Fitting a minibinder to the helical face of RelE

The site on RelE, a toxin from Bacteroidales, poses a mixed chemical problem. Leucine, isoleucine and phenylalanine side chains offer an oily surface, but lysines, glutamates and a histidine lie among them, and a strand presents backbone groups that can take hydrogen bonds. A binder has to cover the nonpolar part without stranding the charges.

Target sequence: MKLSFSKRFIKQAKTLDSVTKKLLHTVLEEAEEANRVEEIGNCMKMSGYKQVYRIRISDHRAIFILRTASSLFFQYIVSRGEAYGKKYRELLKGE

Starting binder, 64 residues: QTLEEAIIEAEANASTAADMLFVLFFFEKLLKKNGKYLSKKTIKLARKIIKRFVKRLSEDEEDQ

Co-folded model of the target and the binder:
Amino acid sequence: MKLSFSKRFIKQAKTLDSVTKKLLHTVLEEAEEANRVEEIGNCMKMSGYKQVYRIRISDHRAIFILRTASSLFFQYIVSRGEAYGKKYRELLKGE
Amino acid sequence: QTLEEAIIEAEANASTAADMLFVLFFFEKLLKKNGKYLSKKTIKLARKIIKRFVKRLSEDEEDQ
Repeated sequence: MKLSFSKRFIKQAKTLDSVTKKLLHTVLEEAEEANRVEEIGNCMKMSGYKQVYRIRISDHRAIFILRTASSLFFQYIVSRGEAYGKKYRELLKGE
Repeated sequence: QTLEEAIIEAEANASTAADMLFVLFFFEKLLKKNGKYLSKKTIKLARKIIKRFVKRLSEDEEDQ
């Protein structure tokens, strides 16, 4: 599947520790090789959204929007405690 | 192999979005941690590649 990233995601991913960054790289390679979102490990659809998904990466969550033509648009990557908070629900409003 | 040649080769060999993202992270770390030991030409080259990869990888909200 085709991957793209928000500038927010790029900035947040840059600040991850080295272990979490290595896990992220493996997850992104798996996602890029996948033909369907169901093939991505540790990935679940988020309740209350049309096509928003989260991937668990240690104590972090990577959030992406599944678009037509099998494109994944990564929105943000934050700790578990932040991932479902008001700030990011506002960011995802209308999805 | 010079550092500049290695940087150019790393750009050319980054064929996936995952690789491009992590080459970008590597170059940003190199500039931040070792920038004082790099030539001005090397710094300029690394920055150009970083900008190019950010543009390729991101969906730019300015297009809204």

Every structure and outcome here is a computer prediction, and none has been measured. In the starting model, the binder's second helix lies against the target's helices, while Leu57 in its third helix meets the target's strand at Phe5. Each round makes substitutions in the parent, the best design so far, and is compared with it.

Round 1. F22Y+E28S ranks better and becomes the parent. On the binder's second helix, Tyr22 keeps the phenylalanine's contact with target Lys21 and His25 but leaves Leu24, and its hydroxyl may suit those polar neighbours. Ser28 gives up a salt bridge to target Lys14 and only grazes it. That bridge is evidently dispensable, though neither substitution can be credited alone.

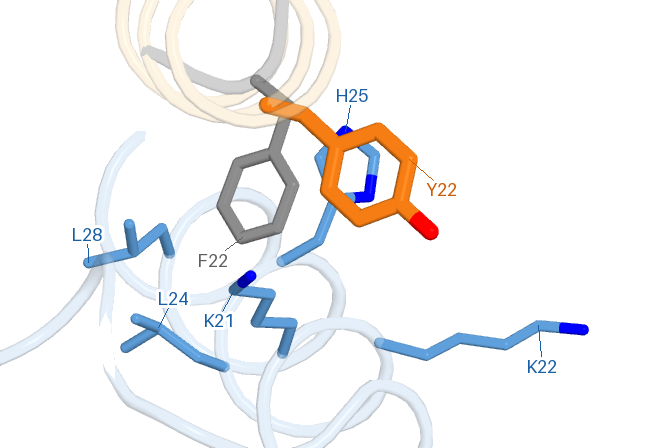
F22Y beside target Lys21, Leu24 and His25, with the old side chain gray, the new one orange and target residues blue. Throughout, dashed lines are the polar contacts of just the one model drawn; only those that persist from model to model count as bonds in the text.

Round 2. L57H ranks far worse and is dropped. Like the leucine, the histidine rests on target Phe5 and hydrogen bonds to it backbone to backbone, while binder Leu21 loses touch with target Ile10. The contacts explain little of so large a fall, but a polar ring may be a poor replacement for leucine on this oily patch.

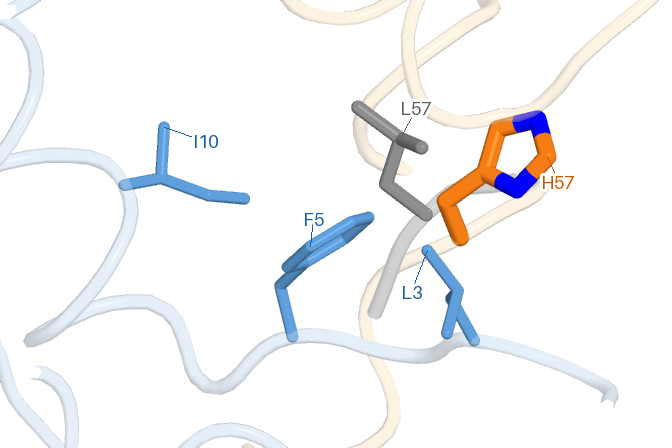
L57H with target Leu3, Phe5 and Ile10.

Round 3. F25A ranks better, giving a new parent. The phenylalanine lay across target Ala13, Lys14 and Lys21, and alanine retains only Lys21. However, binder Leu21, a helical turn away, now reaches target Phe9 and Ala13. Removing the ring probably lets that leucine settle more fully onto the nonpolar surface.

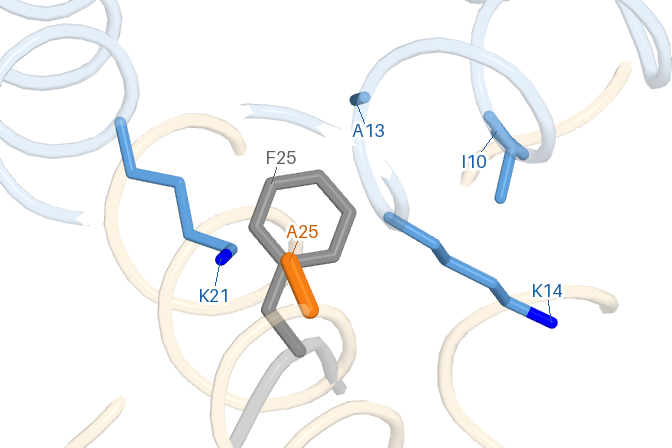
F25A with target Ile10, Ala13, Lys14 and Lys21.

Round 4. With D19T the design ranks far worse, and the parent stays. Binder Asp19 hydrogen bonds to target His25, despite sitting near the like charge of target Glu29. The threonine variant has no reliably predicted placement, which suggests that the aspartate's bond, or its ability to stabilize the start of a helix, outweighs the repulsion.

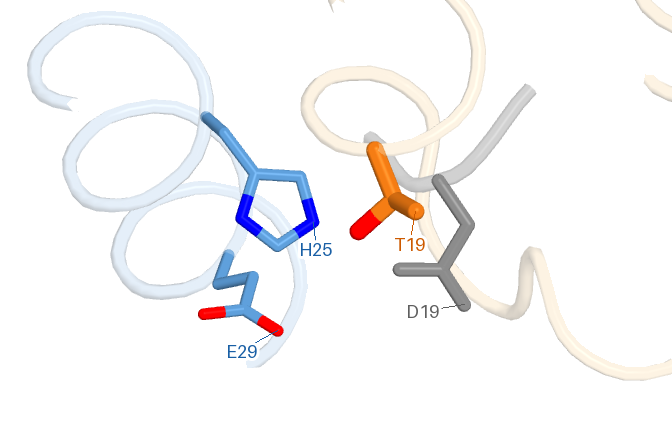
D19T laid onto the parent's pose, near target His25 and Glu29.

Round 5. A17L+E59W also ranks far worse and is discarded. In the parent, binder Ala17 touches target Leu3 and bonds through its backbone to Glu32. Glu59, in the binder's tail loop, hydrogen bonds to target Ser4 and Phe5, lies against Phe73 and forms a salt bridge with Arg67. Added bulk could disturb either spot, but without a dependable model of the complex the cause stays open.

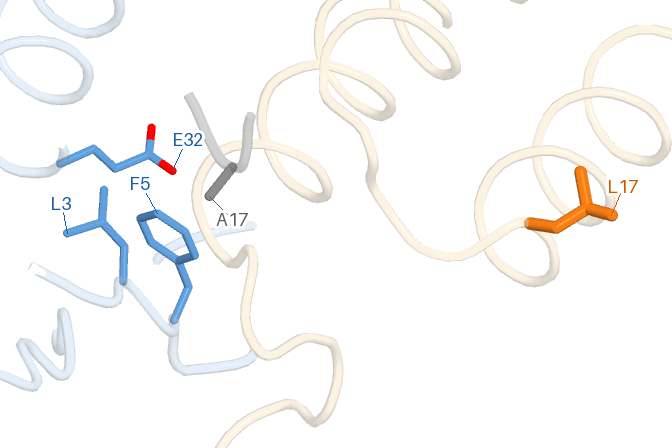
A17L laid onto the parent's pose, near target Leu3, Phe5 and Glu32.

Round 6. A18L ranks far worse, leaving the parent in place. Binder Ala18 nestles against target Leu28 and Glu29, with its backbone hydrogen bonded to Glu32. Leucine yields no convincing complex, most likely because the helices approach too closely here to admit more than a small side chain.

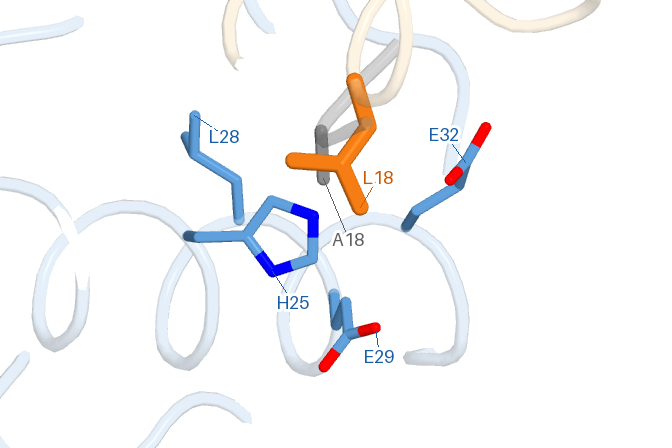
A18L with target His25, Leu28, Glu29 and Glu32.

Round 7. A17M+L24V+K29E ranks better, and all three are carried forward. Binder Met17 keeps the Leu3 contact and the backbone bond to Glu32, and adds packing against that target glutamate. Val24 draws back from target Ile10 and Lys14, while binder Leu21 trades target Ala13 for Leu28. At binder position 29, a lysine facing target Lys21 becomes a glutamate that forms a salt bridge with it. Turning repulsion into attraction is an appealing explanation, but this round cannot apportion the gain.

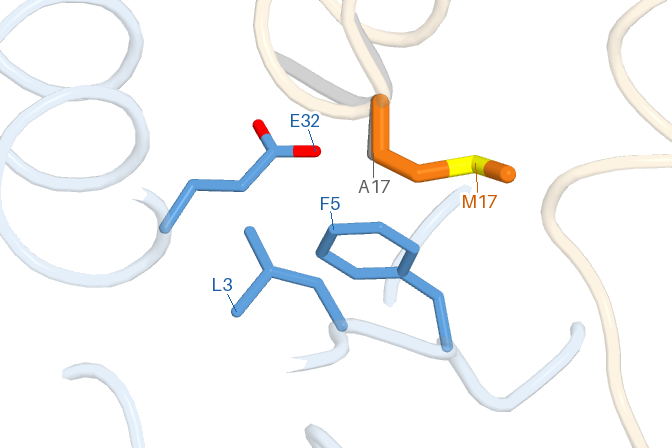
A17M with target Leu3, Phe5 and Glu32.

Round 8. L21V+S58T ranks about level with the parent and is not kept. Binder Leu21 spans target Phe5, Phe9, Ile10 and Leu28, whereas the shorter valine holds just Phe5 and Leu28. Binder Leu57 picks up Ile10, perhaps compensating, and Thr58 in the loop leans on target Lys7 as serine did. A somewhat smaller hydrophobic residue seems acceptable at 21.

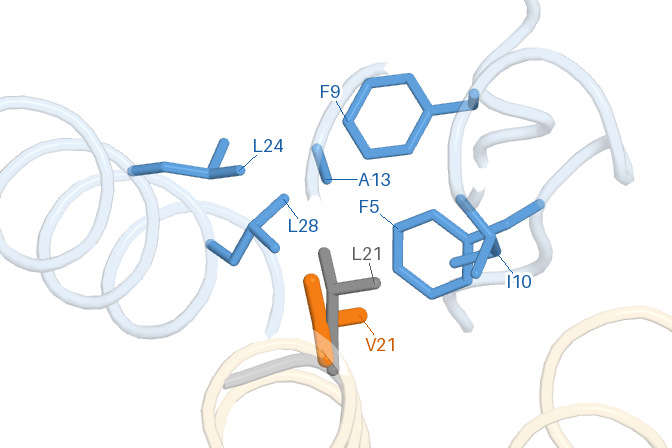
L21V with target Phe5, Phe9, Ile10 and Leu28.

Round 9. L21K+E29H ranks far worse and is set aside. No trustworthy arrangement emerges. Lysine would bring a charge into the oily patch that binder Leu21 covers, and histidine removes the acidic partner of target Lys21. Burying the charge looks the costlier change, although the two are not separated.

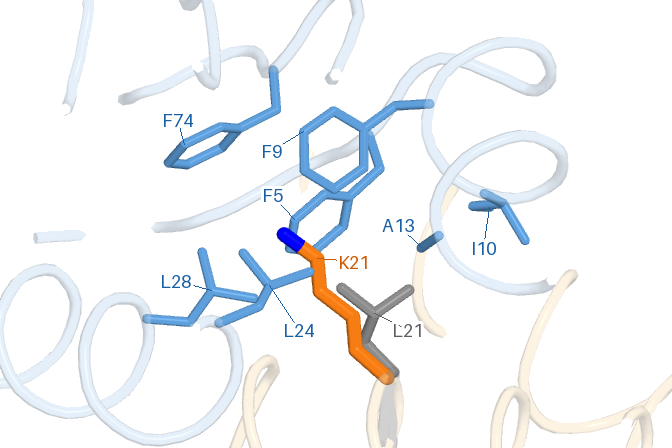
L21K laid onto the parent's pose, among target Phe5, Phe9, Ile10 and Leu28.

Round 10. K55D leaves the ranking essentially unchanged, so the parent stands. Neither lysine nor aspartate at this position in the binder's third helix makes lasting contact with the target, which probably explains why reversing the charge matters so little.

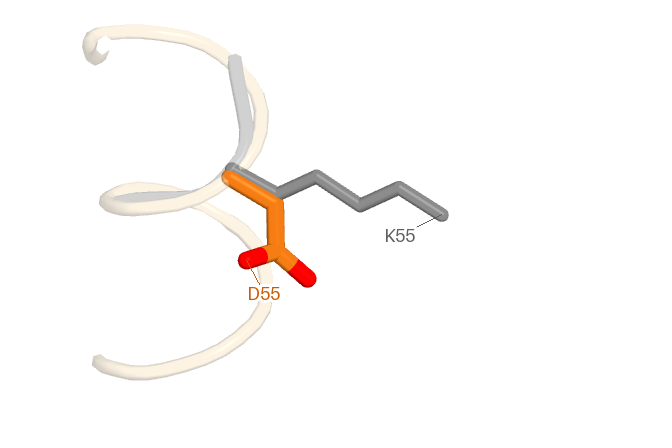
K55D, with no target residue close enough to be drawn.

Round 11. F26I+S58T+D60G ranks much the same and is not adopted. Binder residue 26 only brushes target Lys21 in either form, and Thr58 loosens its hold on Lys7. Asp60 lay against target Ser6 and Lys7 and bonded to the latter's backbone, while glycine merely skims Ser4 and Arg67. The loop appears able to shed these contacts cheaply.

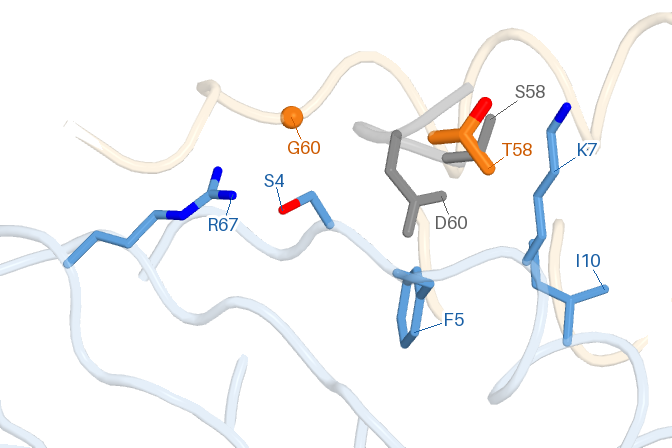
D60G and S58T near target Ser4, Phe5, Lys7 and Arg67, with the old binder laid onto the new pose.

Round 12. S58T alone ranks no better or worse to speak of, and serine stays. Serine's packing on target Lys7 gives way to light touches on Phe5, Lys7 and Ile10. Binder Leu57 gains Ile10, while Glu59 loses its backbone bond to target Phe5 and its salt bridge with Arg67. The extra methyl seems to shuffle contacts without net benefit.

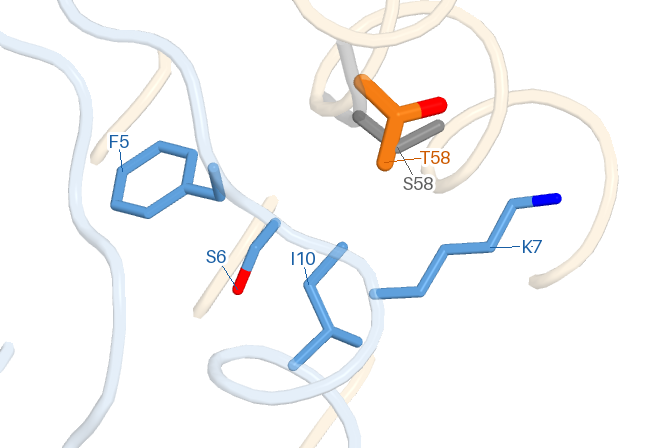
S58T with target Phe5, Ser6, Lys7 and Ile10.

Round 13. Y22E+S28W+S58V ranks far worse and goes no further. In the parent, binder Tyr22 lies along target Lys21, Lys22 and His25, Ser28 meets Lys14, and Ser58 meets Lys7. The variant cannot be placed with confidence. Glutamate might look apt beside lysines, but it sacrifices the ring's broad surface, and tryptophan may crowd position 28. Any of the three could be responsible.

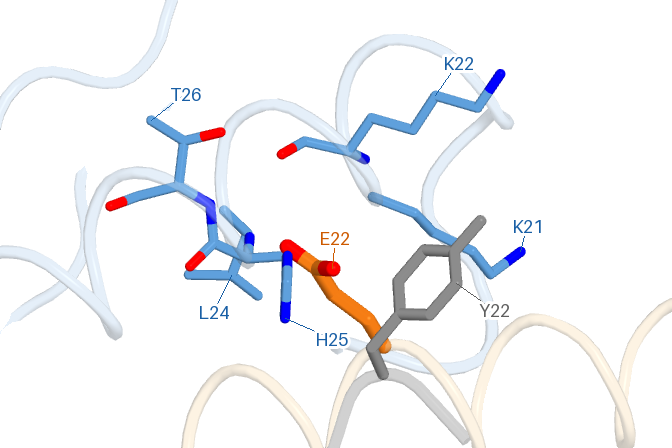
Y22E laid onto the parent's pose, near target Lys21, Lys22 and His25.

Round 14. F26I by itself ranks about even, and the parent is retained. Isoleucine, like phenylalanine, hardly reaches target Lys21, so this helix position looks peripheral. Binder Met17 also loses its packing on target Leu3 and Glu32 without an evident net penalty.

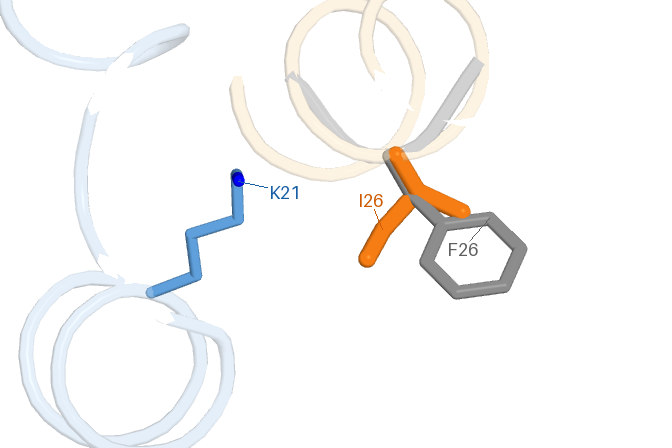
F26I with target Lys21.

Round 15. F27L+S58T brings no real change in rank and is not kept. Binder residue 27 has no persistent target contact as either phenylalanine or leucine. Thr58 again skims the target around Lys7 as binder Leu57 gains Ile10, much as it does alone.

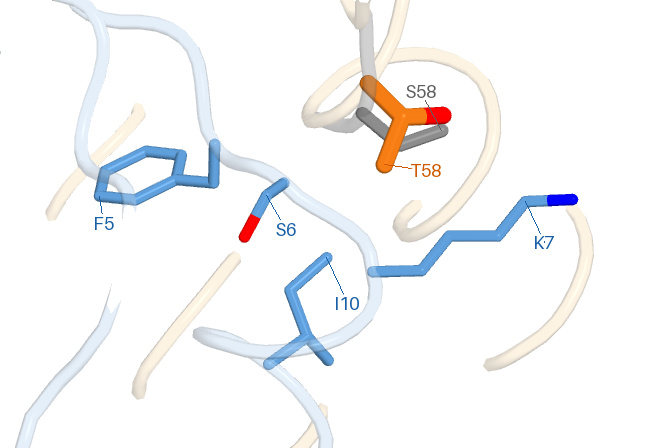
S58T with target Phe5, Ser6, Lys7 and Ile10.

Round 16. E59A+D60G ranks roughly level, so the parent holds. Alanine abandons all of binder Glu59's contacts, including the salt bridge with target Arg67. Gly60 instead bonds to Arg67 through its backbone, and binder Glu61 takes over Asp60's contacts with target Ser6 and Lys7. A flexible, acid-rich tail can apparently find another way to lie.

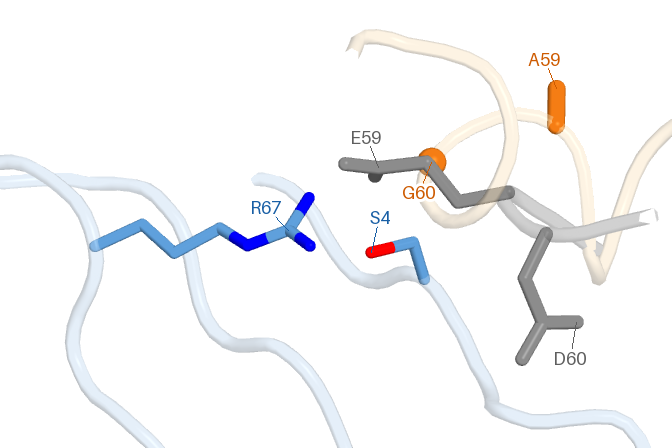
D60G and E59A near target Ser4 and Arg67, with the old binder laid onto the new pose.

Round 17. M17N+L21S ranks far worse and is dropped. Binder Asn17 keeps the backbone bond to target Glu32 and exchanges methionine's packing for a hydrogen bond to the backbone of Leu3. Ser21 touches only target Phe5, giving up Phe9, Ile10 and Leu28. The lost hydrophobic cover is the likely cost, though both substitutions may contribute.

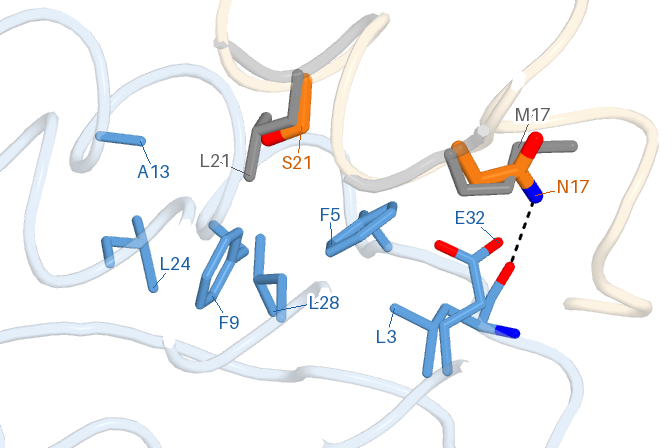
L21S and M17N with target Leu3, Phe5, Phe9, Leu28 and Glu32.

Round 18. A18S+L21A+E62K ranks far worse, and the parent remains. Binder Ser18 keeps alanine's contacts and adds hydrogen bonds to target Glu32 and the backbone of Leu28 and Glu29. Ala21 scarcely reaches target Phe5 and Leu28, and Lys62 in the tail loses a faint touch on target Lys7. The emptied space at 21 is the main suspect, though it is not tested alone, and the new hydrogen bonds do not rescue the design.

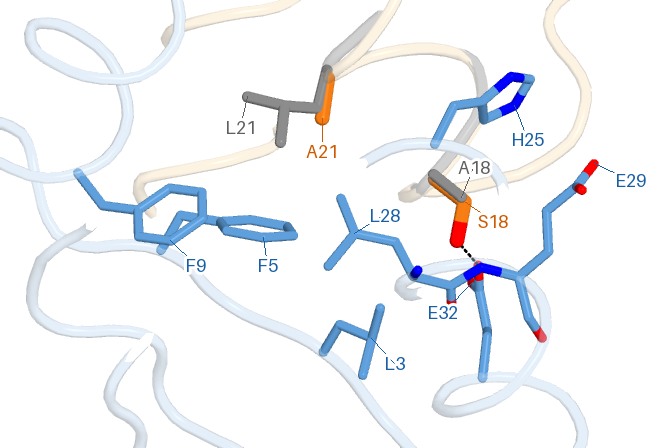
A18S and L21A with target Phe5, Phe9, Leu28, Glu29 and Glu32.

The best design overall comes from round 7 and carries A17M+F22Y+L24V+F25A+E28S+K29E. It ranks far better than the start, and its interface is predicted with confidence.

Final binder: QTLEEAIIEAEANASTMADMLYVVAFFSELLKKNGKYLSKKTIKLARKIIKRFVKRLSEDEEDQ

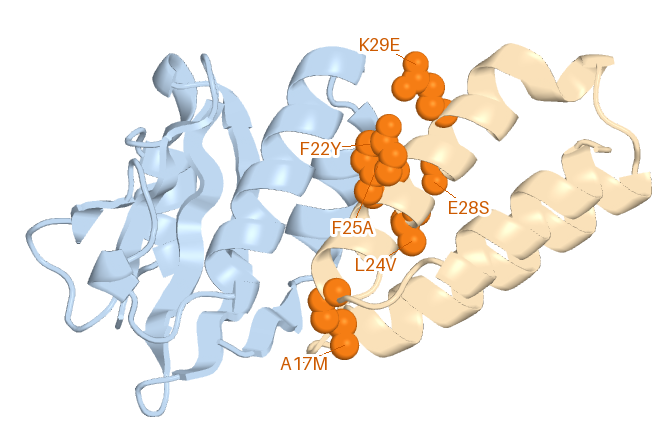
The final complex, with the target pale blue, the binder pale orange and the side chains that differ from the start shown as orange spheres.

The predictions favor a hydrophobic centre with room to seat itself. Binder position 21 suits leucine, or valine, over the patch formed by target Phe5, Phe9, Ile10 and Leu28. Every variant with lysine, serine or alanine there ranks far worse, though always alongside other changes. Leucine is preferred to histidine at 57, against target Phe5. Alanine is preferred to leucine at 18, where the backbone meets target Glu32, and to phenylalanine at 25.

Around that centre, the models favor aspartate at 19 for target His25. With less certainty, because they arrive in combinations, they also support methionine at 17, an aromatic ring at 22 and glutamate at 29 opposite target Lys21. Positions 26, 27 and 55 and the tail at 58 to 60 tolerate several changes, even where the tail's contacts look extensive. What to avoid, on these predictions, is bulk where the helices meet closely, and polar, charged or undersized side chains over the oily patch.